Nanobody edits against a MIP18 family-like domain-containing protein

Target, a MIP18 family-like domain-containing protein from Balneolaceae: MDSTPIDRRTIVRQLRDVIDPELGVNIVDLGLVYNILIGDDKVVLEYTVTTPGCPMRRYLQQEIEKALESIEEIDNYEAKIVWEPEWNVDMIKDDVEFFAHPPPQQRV

Starting nanobody, numbered sequentially along the chain: QLQLVESGGGLVQAGGSMRLSCAASGSVVIKMRGWHRQAPGKQRELVAAIRSTSTYYDDSVKGRFTISRDNTKNTVYLQMNSLKVEDTAVYYCARIRVRTLRPDYWGQGTQVTVSS

Backbone model:
Amino acid sequence: MDSTPIDRRTIVRQLRDVIDPELGVNIVDLGLVYNILIGDDKVVLEYTVTTPGCPMRRYLQQEIEKALESIEEIDNYEAKIVWEPEWNVDMIKDDVEFFAHPPPQQRV
Amino acid sequence: QLQLVESGGGLVQAGGSMRLSCAASGSVVIKMRGWHRQAPGKQRELVAAIRSTSTYYDDSVKGRFTISRDNTKNTVYLQMNSLKVEDTAVYYCARIRVRTLRPDYWGQGTQVTVSS
Repeated sequence: MDSTPIDRRTIVRQLRDVIDPELGVNIVDLGLVYNILIGDDKVVLEYTVTTPGCPMRRYLQQEIEKALESIEEIDNYEAKIVWEPEWNVDMIKDDVEFFAHPPPQQRV
Repeated sequence: QLQLVESGGGLVQAGGSMRLSCAASGSVVIKMRGWHRQAPGKQRELVAAIRSTSTYYDDSVKGRFTISRDNTKNTVYLQMNSLKVEDTAVYYCARIRVRTLRPDYWGQGTQVTVSS
């Protein structure tokens, strides 16, 4: 009985190398990875972006595909952007450190 | 469902050129595809393979054949130049499993005939 099914942890580890260019934090810790669906024939990654109109969407898609391409246990994959639920800052993992200094104070 | 569809085969004179195409259905990215060929009375043999930007060629076709991929069309190509009569075969596109290097999904094949 081969062929060990791909370990979800292997996929997550590789996705931590994918950095959101707007926030400088990996997409796993930002809570941008919604689902990893491991099937017999393919792996489907469902992910989102922090800003729906982000011009860096294509860049992020390409970086995700590079990460999935590098995982030798995956033969086929699909990276799907999804919009529900809408991402918000409460989805960021608790132990994420953003910057050594606080961000500039913002006026409303 | 995954489907691989070859096209571009036919009859060509020795020394000529031909380009084969292998389109995959849907939005699924197939990490490794290869072109295999089967001449009459012989086993299928790997001719060329591509994974990301890395390519592999059988010694018999190096310098004459070029494999490439177009990600926007989910298609892999085989450009065959300086064709020889011994290149005559049915050419198959296949998904190659990355870990085992074994093909496990095949197209229907396209005939390439090189006349002298």

All structures and binding outcomes here were computed, not measured.

1. The first candidate changed binder valine 98 to arginine in CDR3, and computed binding went up. Valine had offered only a backbone hydrogen bond to target Asp75. Arginine kept it, adding a salt bridge to Asp75 and a hydrogen bond to the backbone of target Glu72. A long, positive side chain probably suited this acidic loop. The candidate became the running best.

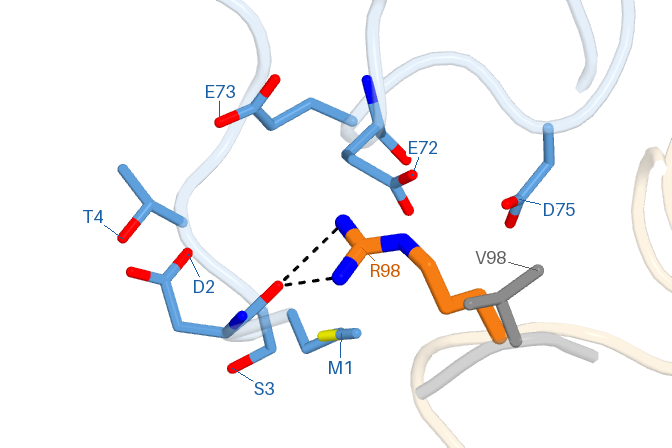
Valine 98 to arginine near target Glu72, Glu73 and Asp75, with the old binder laid onto the new pose (old side chain gray, new orange, target residues blue). These views use one predicted model apiece and draw its polar contacts as dashes; only those that persist from model to model count as bonds in the text.

2. Changing arginine 95 to glutamine in CDR3 had a negative predicted effect. A salt bridge to target Asp41 gave way to a hydrogen bond to target Asn76, and binder Arg98 lost its salt bridge to target Asp75. Binder Tyr105 picked up a hydrogen bond to target Asp41, but neutral partners apparently could not replace the charge pairs. Arg95 stayed.

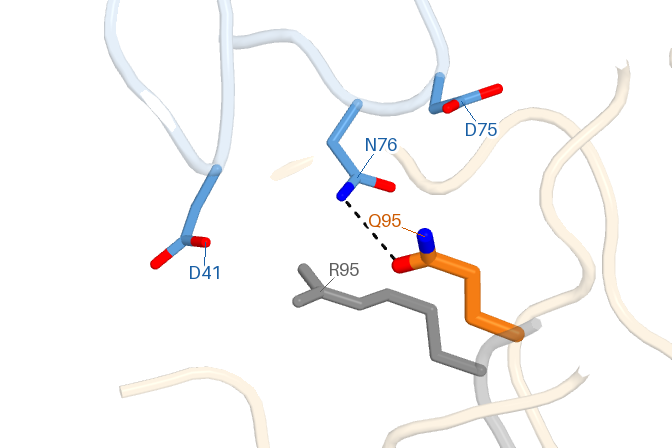
Arginine 95 to glutamine, with target Asp41, Asp75 and Asn76.

3. With the CDR3 edit of arginine 98 to histidine, computed binding went down. The backbone hydrogen bond to target Asp75 survived, but the salt bridge and the bond to the backbone of target Glu72 did not. Histidine, shorter and mostly uncharged, likely lacked both the reach and the charge. The edit was dropped.

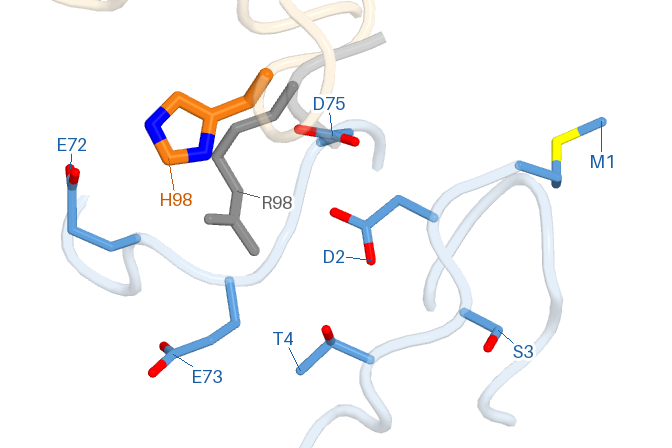
Arginine 98 to histidine, with target Glu72, Glu73 and Asp75.

4. This candidate paired serine 27 to glutamate in CDR1 with arginine 98 to methionine in CDR3, and the predicted effect was strongly negative. No reliable bound structure emerged. Serine had hydrogen-bonded to target Glu78, which a glutamate might repel, and methionine could not form a salt bridge to target Asp75. Either edit could have been responsible, and neither was kept.

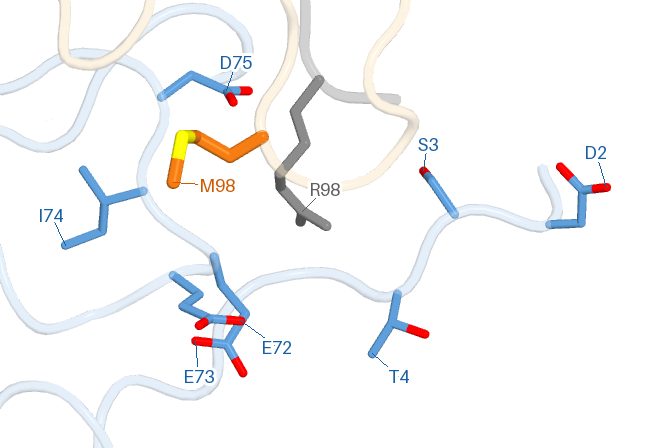
Arginine 98 to methionine, with target Glu72, Glu73, Ile74 and Asp75.

5. Trimming isoleucine 30 to valine in CDR1 sent computed binding down. Both residues only grazed target Asp75 and Asn76. The losses lay elsewhere: binder Val28 against target Glu78, the salt bridge from binder Arg97 to target Asp75, and the bond from binder Arg98 to the backbone of target Glu72. Isoleucine, which was retained, may have supported the interface indirectly.

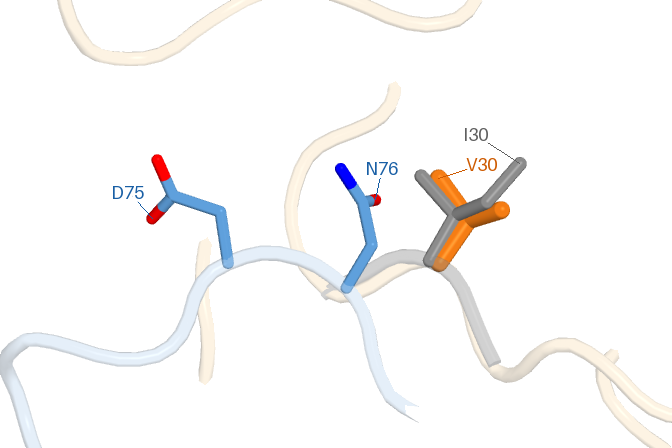
Isoleucine 30 to valine, with target Asp75 and Asn76.

6. For valine 29 to isoleucine in CDR1 together with arginine 98 to valine in CDR3, the predicted effect was negative. Binder position 29 kept its packing and backbone hydrogen bond with target Tyr77. Binder Val98 rested against target Asp75 but gave up the salt bridge and the bond to target Glu72. Those losses suggested a cause, though this pair alone could not separate the edits. The running best stood.

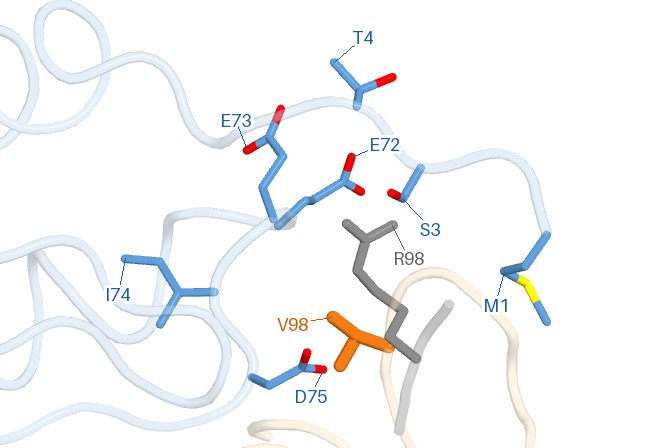
Arginine 98 to valine, with target Glu72, Glu73, Ile74 and Asp75.

7. Valine 29 to isoleucine was then made alone, and computed binding went up. Isoleucine held the same contacts with Tyr77 on the target's strand and also reached Glu65 on its helix. The extra carbon probably filled the space between them better. This became the running best, and it pointed to the loss of binder Arg98 as the liability in candidate 6.

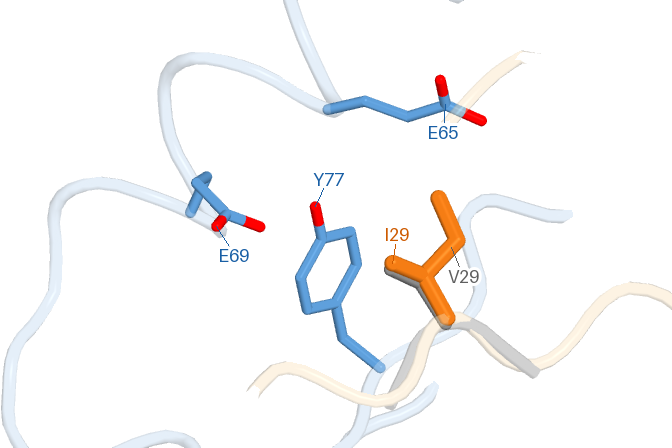
Valine 29 to isoleucine, with target Glu65, Glu69 and Tyr77.

8. Lysine 31 to asparagine in CDR1 came with serine 52 to isoleucine in CDR2, and computed binding went down sharply. The binder could not be placed with confidence. Lysine had hydrogen-bonded to the backbones of target Glu69, Ile71 and Ile74, and serine to target Glu69. Asparagine was plausibly too short for that role, and isoleucine had no hydroxyl, but their shares of the loss were unknown. Both edits were discarded.

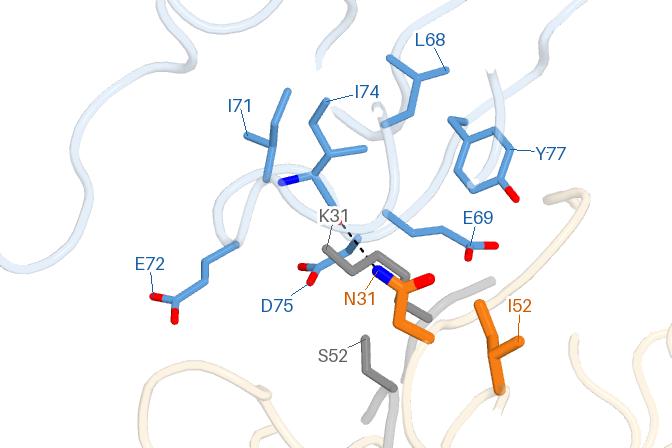
Lysine 31 to asparagine and serine 52 to isoleucine, with target Glu69, Ile71, Ile74, Asp75 and Tyr77.

9. Isoleucine 30 to valine was repeated on the newer running best, and the predicted effect was again negative. Contact with target Asp75 and Asn76 remained marginal, while target Glu69 traded its hydrogen bond with binder Ser52 for one with binder Asn71. These shifts differed from those in candidate 5, so no particular lost contact explained both results. The binder kept Ile30.

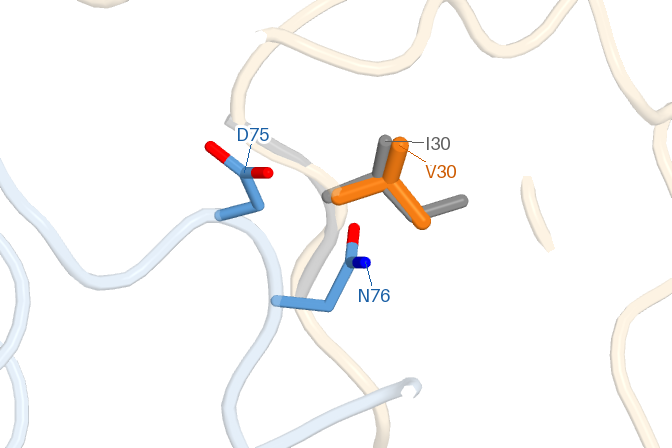
Isoleucine 30 to valine, beside target Asp75 and Asn76.

10. Two CDR3 edits, arginine 97 to serine and leucine 101 to glycine, together had a positive predicted effect. Arginine had by now only brushed target Asp40 and Asp75, and serine, leucine and glycine made no lasting contact. Binder Arg98 gained a hydrogen bond to the backbone of target Glu73. Smaller neighbors may have let the loop settle, though neither edit was tested alone. Both entered the running best.

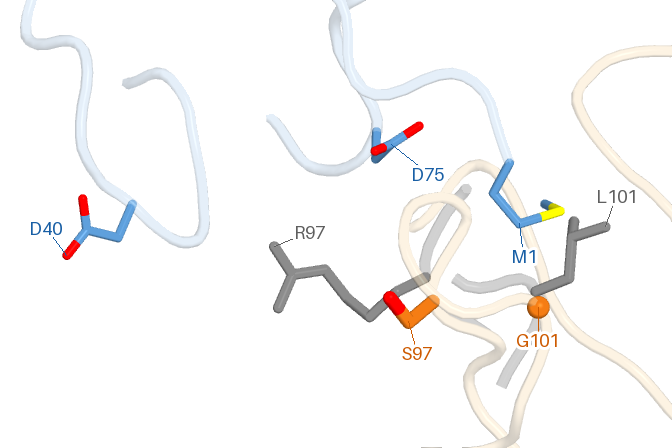
Arginine 97 to serine and leucine 101 to glycine, with target Met1, Asp40 and Asp75.

11. When isoleucine 29 to valine in CDR1 was combined with glycine 101 to tryptophan in CDR3, computed binding went far down. Valine no longer reached target Glu65, and binder Val28 came away from target Asn76. Tryptophan found no stable partner on the target. Candidate 7 had already favored isoleucine over valine, but any added cost of the bulky tryptophan could not be isolated. Neither edit was carried forward.

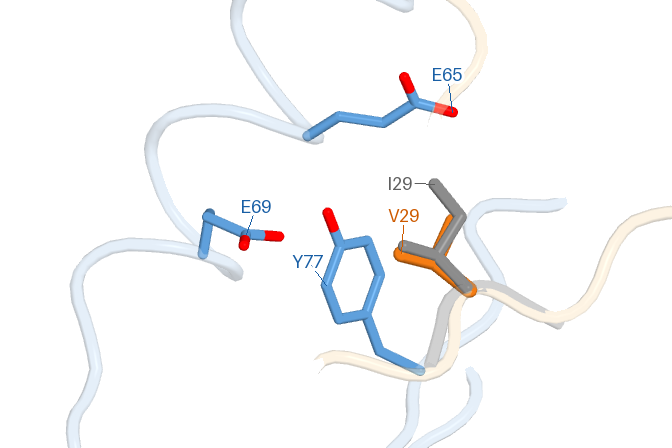
Isoleucine 29 to valine, with target Glu65, Glu69 and Tyr77.

12. The next candidate carried lysine 31 to glutamate in CDR1 and arginine 95 to proline in CDR3, with a strongly negative predicted effect. It gave no trustworthy model of the complex. Glutamate would bring negative charge toward the target backbone oxygens that lysine had bonded. Proline would remove the salt bridge to target Asp41 and might distort CDR3. Either could have mattered, and the running best was unchanged.

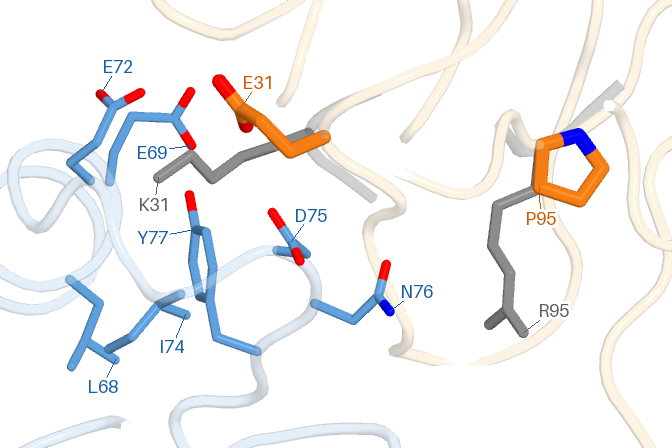
Lysine 31 to glutamate and arginine 95 to proline, laid onto the earlier design's pose, with target Glu69, Ile74, Asp75, Asn76 and Tyr77.

13. After the edit of arginine 98 to phenylalanine in CDR3, computed binding went down. Arginine had lain against target Asp75, formed a salt bridge with it and bonded to the backbone of target Glu73. Phenylalanine made only a backbone hydrogen bond to Asp75, and binder Ile29 lost touch with target Glu65. A nonpolar ring seemed a poor match for the acidic loop and was not adopted.

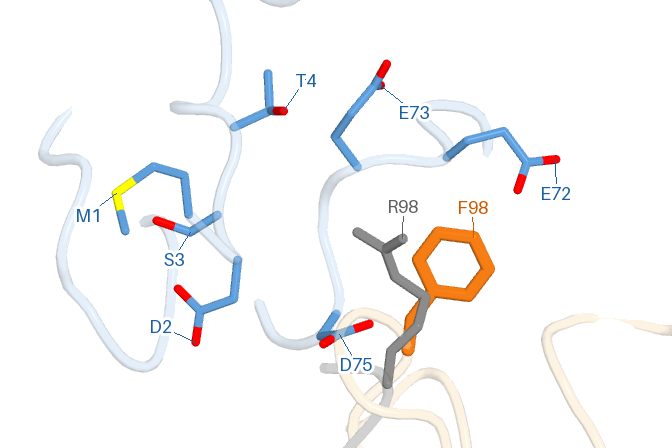
Arginine 98 to phenylalanine, with target Glu72, Glu73 and Asp75.

14. Valine 28 to phenylalanine in CDR1 and arginine 98 to glutamate in CDR3 together drove computed binding steeply down. The bound arrangement was too uncertain to interpret. Valine had nestled against target Lys42 and Asn76, where a ring might not fit, and glutamate would face the like charge of target Asp75. Neither explanation was tested separately, and the pair was dropped.

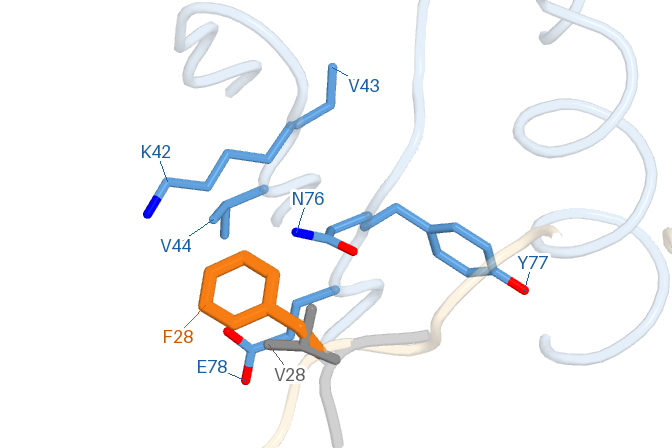
Valine 28 to phenylalanine, with target Lys42, Asn76, Tyr77 and Glu78.

15. For arginine 98 to tyrosine in CDR3, the predicted effect was strongly negative. Tyrosine leaned on target Asp75 and made a backbone hydrogen bond to it, but the salt bridge and the bond to target Glu73 disappeared. Binder Ile29 again parted from target Glu65. Packing apparently could not substitute for charge, although the contacts did not explain why the loss exceeded phenylalanine's. Arginine stayed.

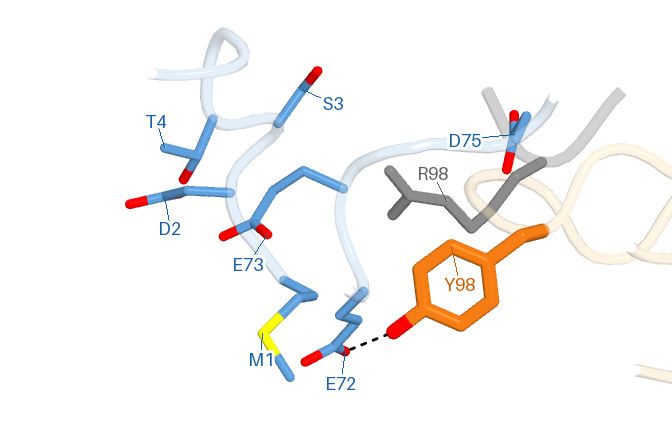
Arginine 98 to tyrosine, with target Glu72, Glu73 and Asp75.

16. This candidate joined isoleucine 29 to leucine in CDR1 with arginine 51 to asparagine in CDR2, and computed binding went down by a wide margin. Leucine preserved the contacts with target Glu65 and Tyr77. Asparagine lost arginine's salt bridges to target Glu72 and Asp75 and its bond to the Glu72 backbone. That made binder position 51 the likelier cause, without clearing leucine. Both edits were set aside.

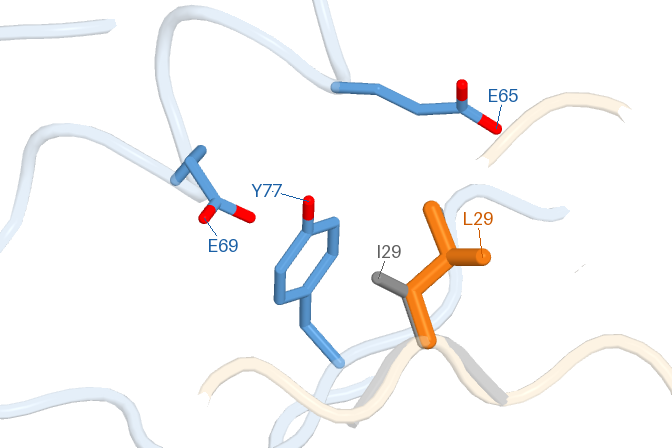
Isoleucine 29 to leucine, with target Glu65, Glu69 and Tyr77.

17. On its own, arginine 51 to glycine in CDR2 had a strongly negative predicted effect. Glycine kept none of the contacts with target Glu72 and Asp75. Binder Ile29, Ser52 and Arg98 also lost their links to target Glu65, Glu69 and Glu73, respectively, although binder Ile30 settled against target Asn76. The arginine appeared to steady the wider interface, and it was retained.

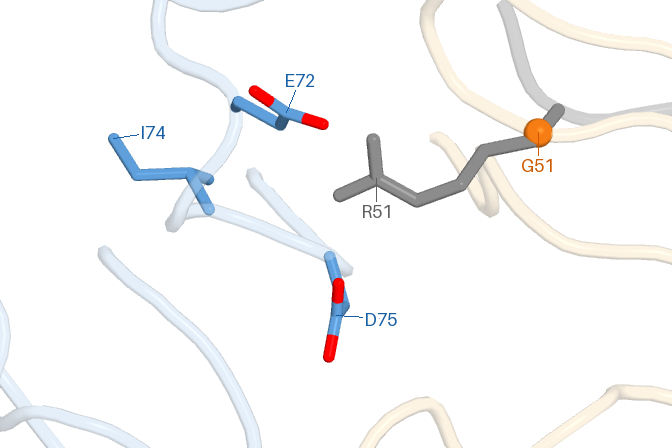
Arginine 51 to glycine, with target Glu72, Ile74 and Asp75.

The best design overall was candidate 10, carrying valine 29 to isoleucine, arginine 97 to serine, valine 98 to arginine and leucine 101 to glycine. Its computed binding was far above that of the start, and its interface was predicted with moderate confidence.

Final sequence: QLQLVESGGGLVQAGGSMRLSCAASGSVIIKMRGWHRQAPGKQRELVAAIRSTSTYYDDSVKGRFTISRDNTKNTVYLQMNSLKVEDTAVYYCARISRRTGRPDYWGQGTQVTVSS

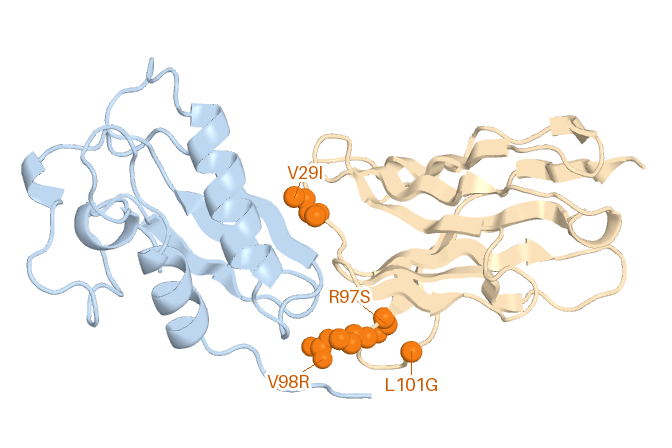
The final complex, with the target pale blue, the binder pale orange and side chains that differ from the start as orange spheres.

The predictions favored long, positive side chains facing the target's acidic loop from Glu72 to Asp75. Single edits supported binder Arg51 and Arg98 there, and binder Arg95 opposite target Asp41. Binder Lys31 also looked central, bonding to the target's backbone, though it was only changed alongside other edits. Placement seemed to matter more than total charge, since the peripheral binder Arg97 was removed in a favorable pair.

In the binder's CDR1, the predictions favored Ile29 against target Glu65 and Tyr77, and isoleucine over valine at position 30 despite little direct contact. Evidence was weaker, coming only from paired edits, for hydrogen-bonding serines at binder positions 27 and 52, a compact valine at 28, and small residues at 97 and 101. The modelled results argued against replacing the salt-bridging arginines with neutral or aromatic residues, and every candidate that introduced a glutamate toward this acidic surface, always with a second edit, was predicted to bind far worse.